Designing a nanobody against a Holliday junction resolvase

The target is a Holliday junction resolvase from the TACK group, possibly a single domain of it: MNRQYARGRAYEYKALIKLREEGWLAQRSAASHSPIDIFAGKGAQTVLIQIKSGKARVKEADRQVLREWAQAFNAKAEIWHFQKRKAISVELVFP

The starting nanobody, numbered sequentially along its chain, is: QVQLVESGGGLVQAGGSLRLSCAASGYTISTAIVGWFRQAPGKEREGVAAMDGGSGLALYADSVKGRFTISRDKGKNTVYLQMDSLKPEDTATYYCAASERFGPPGEMEHWGQGTQVTVSS

Every structure and outcome here comes from computer prediction, and none is a laboratory measurement.

The first trial makes the substitution D52N in CDR2, where the binder's Asp52 hydrogen-bonds to the target's Ser29 and Ala30 backbone and lies against Phe39. When it is introduced into the parent (the best design so far), predicted binding weakens. The variant has no reliable pose, so its contacts are unknown. Asparagine keeps the shape but trades a charged oxygen for a donor group, which may suit these partners poorly.

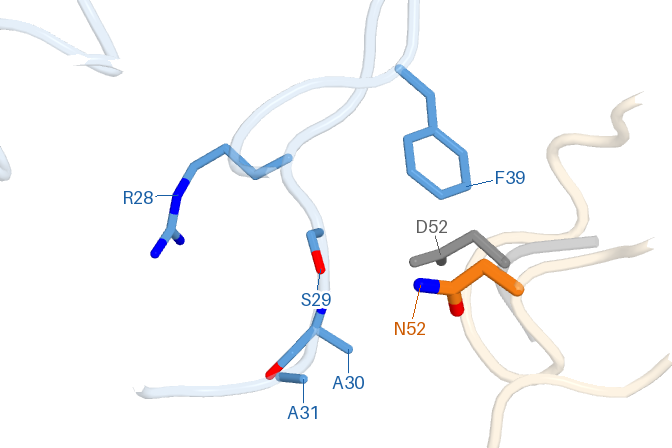
D52N near the target's Ser29, Ala30 and Phe39, with the old side chain gray, the new one orange and target residues blue. These views use one predicted model apiece and draw its polar contacts as dashes; a bond that most other predictions lack is treated as absent in the text.

P104W changes a CDR3 proline that rests on the target's Val65. After this substitution, the binder is predicted to hold on more loosely than the parent. Its placement is uncertain, but tryptophan may be too bulky, or the loop may need proline's rigidity.

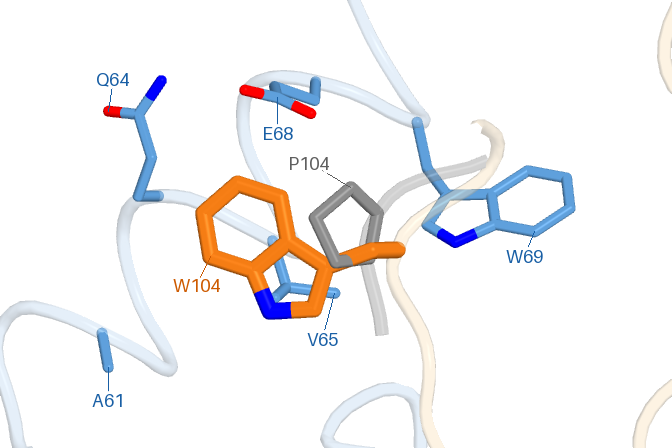
P104W with the target's Val65, Glu68 and Trp69.

G54V, S55D and L57R come together in CDR2. The binder's Gly54 grazes the target's Ala30, Ser55 meets Gln27, and Leu57 lies against Ala26, Gln27 and Phe39. The variant's computed affinity comes out far behind the parent's, without a dependable pose. Added bulk and new charges are both plausible causes, and this trial cannot separate them.

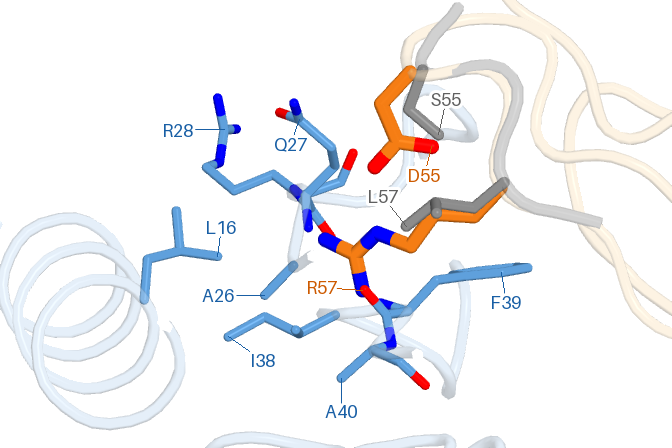
L57R and S55D overlaid on the parent's pose, near the target's Ala26, Gln27 and Phe39.

L59I alters a CDR2 leucine nestled among the target's Phe39, Thr46, Leu48, Trp69 and Phe73. The binder ends up binding worse in the prediction, and its position is unresolved. Isoleucine is just as hydrophobic but branches closer to the backbone, so this patch probably selects for shape too.

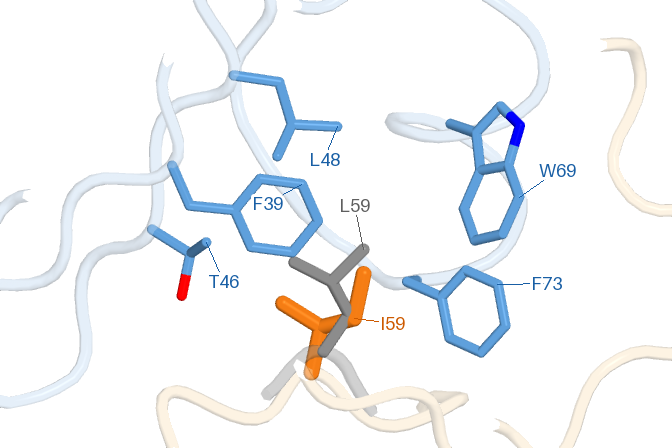
L59I among the target's Phe39, Leu48, Trp69 and Phe73.

The binder is next altered by P105G, at a CDR3 proline lying against the target's Glu68 and Trp69. Its modelled grip loosens, and no trustworthy pose emerges. Glycine has no side chain to cover the tryptophan, a likely cost.

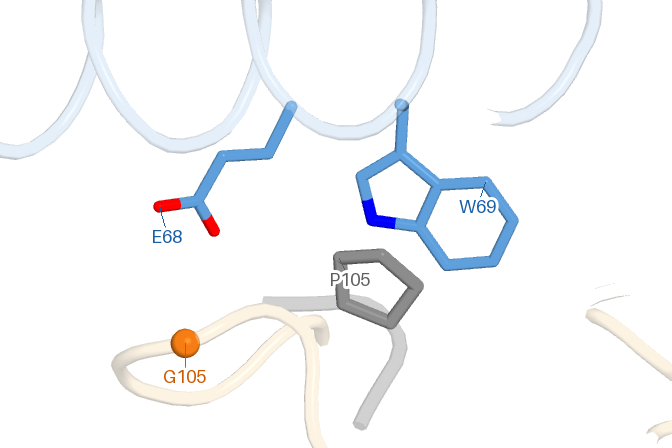
P105G overlaid on the parent's pose, beside the target's Glu68 and Trp69.

Another trial combines G54S, A58K and L59W in CDR2. The binder's Gly54 and Ala58 only brush the target's Ala30 and Thr46 respectively, while Leu59 occupies the hydrophobic patch. The prediction is for much weaker binding, with no settled pose. Tryptophan could overfill the patch, though either companion may share the blame.

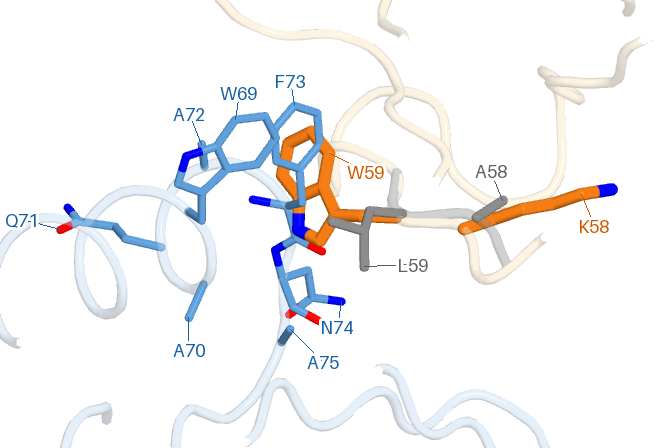
L59W and A58K overlaid on the parent's pose, near the target's Trp69, Phe73 and Asn74.

P104D returns to the binder's proline on the target's Val65. With aspartate introduced, predicted binding is weakened and the pose is uncertain. Since two very different replacements both lose ground, proline's compact ring or its hold on the loop's shape probably matters.

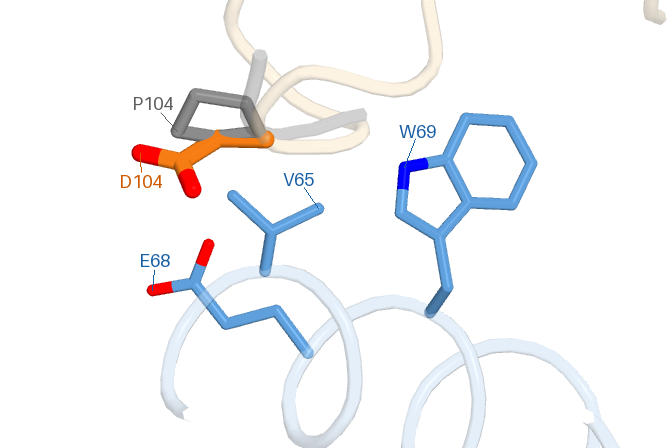
P104D with the target's Val65, Glu68 and Trp69.

E100Y changes a CDR3 glutamate whose backbone hydrogen-bonds to that of the target's Ser32. Afterwards, the binder is expected to hold on about as tightly as the parent. Tyr100 only skims the target's Ala31 and Ser32, suggesting that neither this side chain nor the backbone bond contributes much. The parent stays unchanged.

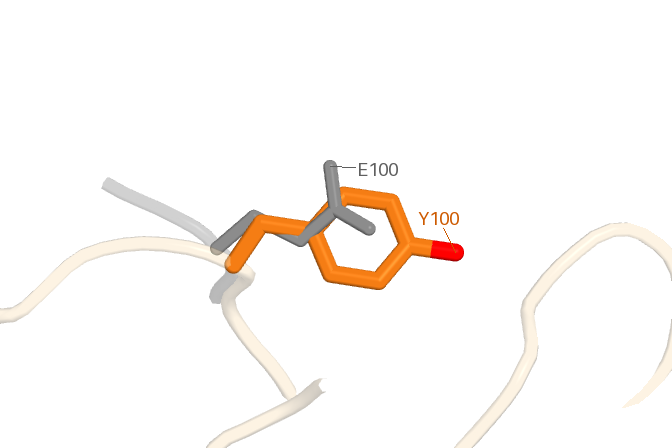
E100Y, with no target residue close enough to be drawn.

D52N now appears with F102I and P104G. The binder's Asp52 bonds to the target's Ser29 and Ala30, Pro104 touches Val65, and Phe102 in CDR3 sits against Ser34, Pro35, Ile36 and Trp69. Computed affinity falls far behind the parent's, and the complex cannot be placed reliably. D52N is already unfavorable alone, and the CDR3 substitutions may add losses of packing and rigidity.

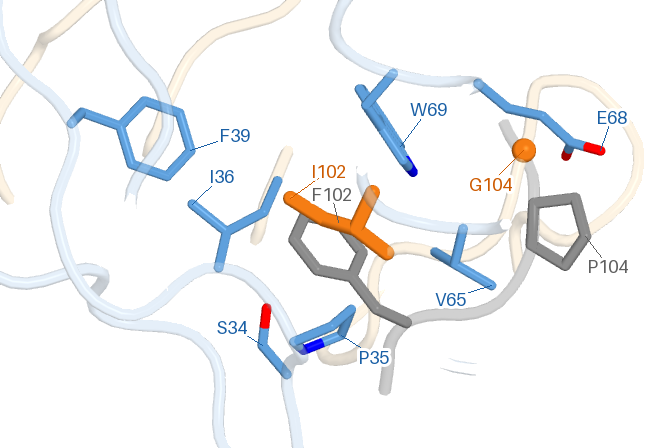
F102I and P104G overlaid on the parent's pose, near the target's Ile36, Val65 and Trp69.

A50L enlarges a CDR2 alanine that touches the target's Trp69 and Phe73. The binder ends up with worse predicted binding and no clear pose. Leucine's chemistry suits aromatic neighbors, so the likelier problem is lack of room.

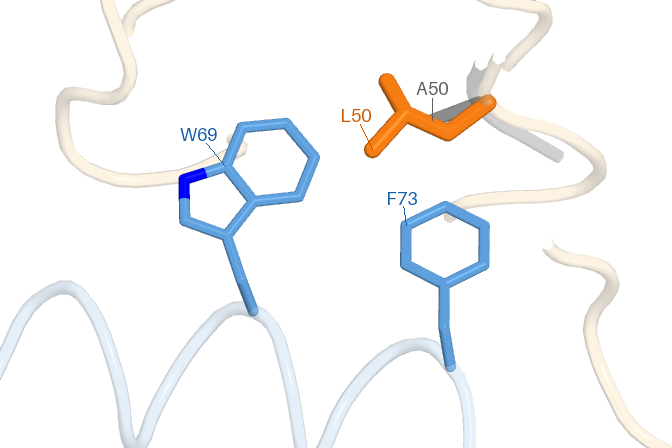
A50L against the target's Trp69 and Phe73.

The binder then receives S30D, T31D and L57I. Its CDR1 residues Ser30 and Thr31 graze the target around Ala30, while Leu57 contacts Ala26, Gln27 and Phe39. The modelled grip stays about as it was, and the parent is retained. Both aspartates remain peripheral, and Ile57 keeps leucine's partners while adding the target's Leu25. Similar chemistry at position 57 and little contact in CDR1 may explain the tie.

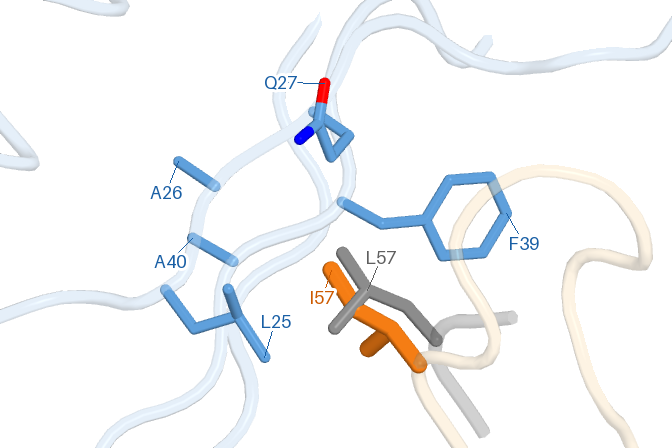
L57I with the target's Leu25, Ala26, Gln27 and Phe39.

G54W is tried alone, at the binder glycine that barely reaches the target's Ala30. The predicted verdict is far weaker binding, with no credible pose. Light contact need not mean spare room: tryptophan may collide with the target, or the loop may need a backbone bend that glycine makes easily.

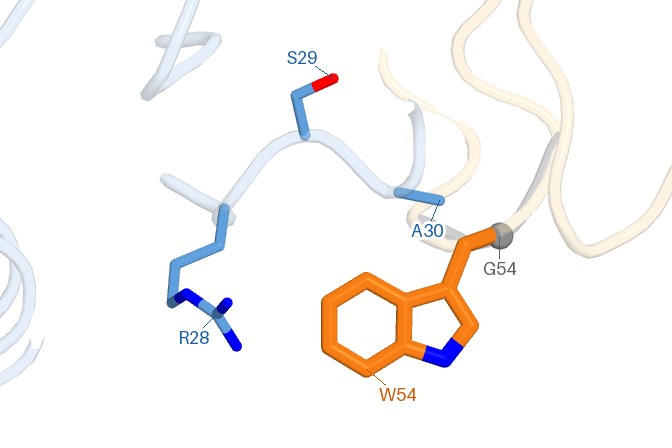
G54W overlaid on the parent's pose, near the target's Arg28, Ser29 and Ala30.

P105L revisits the binder's proline against the target's Glu68 and Trp69. When it enters the parent, predicted binding improves. Leu105 still packs against Trp69 and forms a backbone hydrogen bond to Glu68, although the binder's Glu100 loses its bond to the target's Ser32 and Phe102 leaves Pro35. Replacing proline frees a backbone NH, but so does glycine, so the gain probably also needs the hydrophobic side chain. This variant becomes the parent.

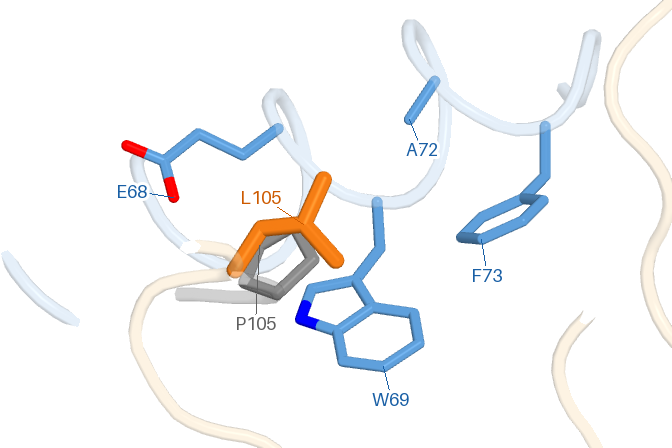
P105L with the target's Glu68, Trp69, Ala72 and Phe73.

S55W, G103D and P104Y are tested together. The binder's Ser55 touches the target's Gln27, Gly103 hydrogen-bonds through its backbone to Trp69, and Pro104 rests on Val65. After these substitutions, the binder is predicted to hold on far more loosely, in no well-defined pose. Disturbing the glycine-proline pair may reshape CDR3, but no substitution is isolated.

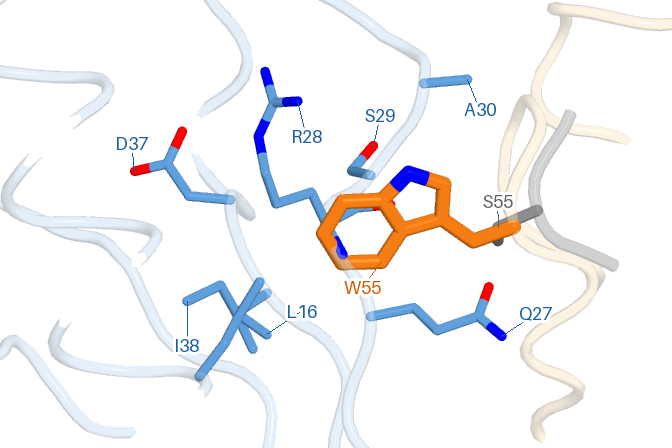
S55W overlaid on the parent's pose, near the target's Gln27, Arg28 and Ser29.

L57Y and L59Q accompany the reversion L105P. In the parent, Leu57 contacts the target's Gln27 and Phe39, Leu59 contacts Leu48, Trp69 and Phe73, and Leu105 engages Glu68 and Trp69. The variant's computed affinity comes out far behind, without a reliable pose. The reversion gives up an earlier gain and glutamine puts a polar group in a greasy patch, so little can be concluded about tyrosine.

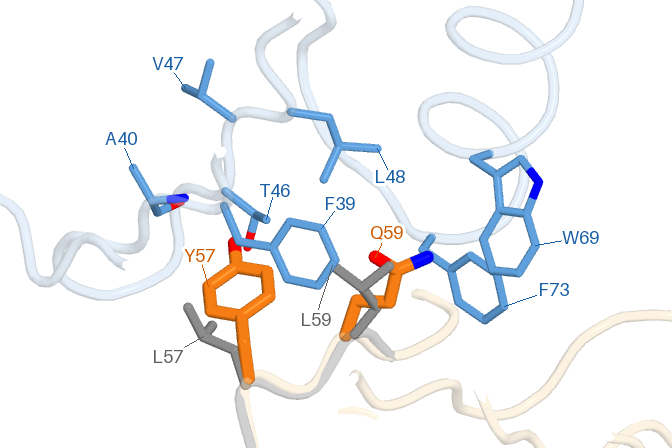
L57Y and L59Q overlaid on the parent's pose, near the target's Phe39, Leu48, Trp69 and Phe73.

F102R replaces the binder phenylalanine that now packs against the target's Ser34, Ile36, Phe39 and Trp69, with a backbone hydrogen bond to Ser34. The binder ends up binding much worse in the prediction, and its placement is unclear. Burying a charge among these largely nonpolar neighbors is probably costly.

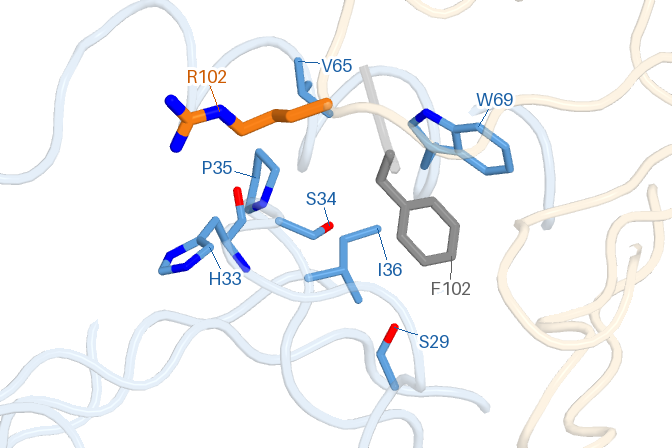
F102R overlaid on the parent's pose, near the target's Ser34, Ile36 and Trp69.

The binder is altered by D52M, removing the aspartate that bonds to the target's Ser29 and Ala30. Its predicted grip is essentially unchanged, so the parent stays. Met52 lies against the target's Gln27 and Phe39. Nearby, the binder's Ser55 gains a hydrogen bond to Gln27 and Leu57 shifts from Gln27 to Leu25, while Ile33 and Ala50 lose contact with Ala31 and Trp69 respectively. Nonpolar packing seems able to replace aspartate's bonds, an option asparagine largely lacks.

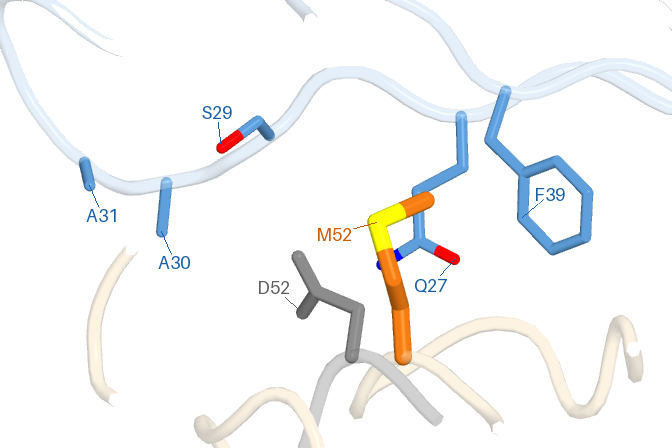
D52M with the target's Gln27, Ser29, Ala30 and Phe39.

L57F changes the CDR2 leucine touching the target's Gln27 and Phe39. The prediction is for improved binding. Phe57 keeps Phe39, leaves Gln27 and extends over Ala40, Gly41 and Thr46. A flat ring probably covers this strand surface better than leucine or isoleucine, helped by the target's glycine having no side chain. The variant becomes the parent.

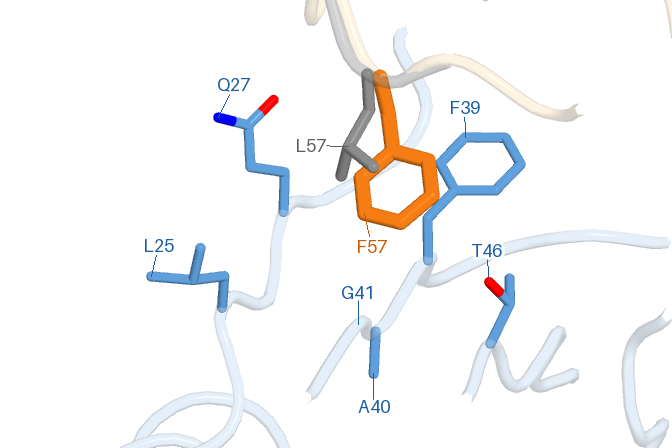
L57F with the target's Phe39, Ala40, Gly41 and Thr46.

R101Y, F102M and G106L all fall in CDR3. The binder's Arg101 now only brushes the target's Ala31, Ser32 and His33, Phe102 packs against Ser34, Ile36, Phe39 and Trp69, and Gly106 has no lasting contact. When all three enter the parent, predicted binding improves. Tyr101 lies along the target's His33, Ser34 and Pro35. Met102 keeps phenylalanine's partners, adds Ala31 and makes a backbone hydrogen bond to Ser34. Leu106 finds no stable partner, and the binder's Asp52 loses its bond to the target's Ser29. Fuller coverage of the target loop may explain the gain, but no single substitution can take the credit. All three are kept.

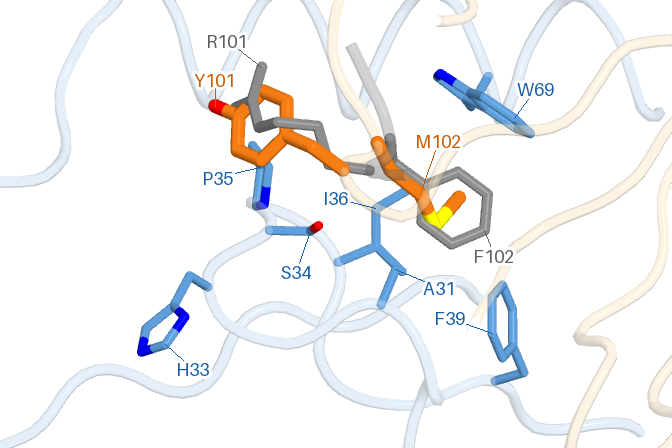
F102M and R101Y with the target's His33, Ser34, Pro35, Ile36 and Trp69.

The best design carries L57F, R101Y, F102M, P105L and G106L. It has a confidently modelled interface and is predicted to bind far better than the starting nanobody.

Its sequence is: QVQLVESGGGLVQAGGSLRLSCAASGYTISTAIVGWFRQAPGKEREGVAAMDGGSGFALYADSVKGRFTISRDKGKNTVYLQMDSLKPEDTATYYCAASEYMGPLLEMEHWGQGTQVTVSS

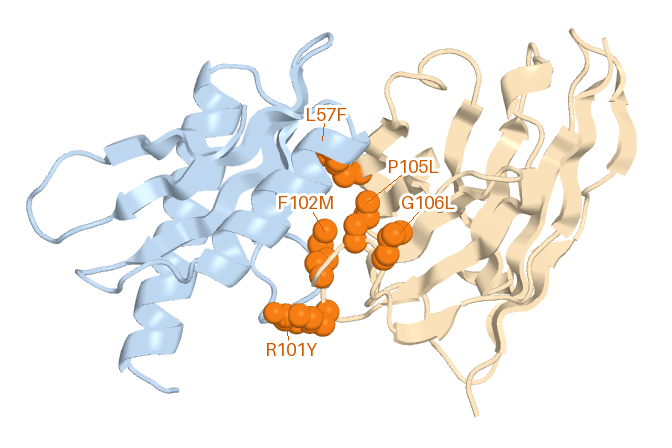
The whole final complex, with the target pale blue, the binder pale orange and side chains that differ from the start as orange spheres.

The predictions favor a binder that covers the target's Phe39, Trp69 and Phe73 with well-fitted hydrophobic side chains. In CDR2, that means phenylalanine at 57, leucine at 59 and a small residue at 50. In CDR3, it means a large nonpolar residue at 102 and leucine at 105, with tyrosine at 101 favored as part of a combination. Binder position 52 accepts either aspartate's hydrogen bonds or methionine's packing, while positions 30, 31 and 100 appear tolerant.

The final model also uses the binder's Ile33 and Met108 against the target's Trp69, and hydrogen bonds from the binder's Gly103 to Trp69, Asp62 to Asn74 and Lys65 to the Ala44 backbone, though none of these positions is tested alone. The predictions favor keeping the binder's Gly54 and Pro104, and avoiding bulk at 50 or 54, asparagine at 52, isoleucine at 59, positive charge at 102 and glycine at 105.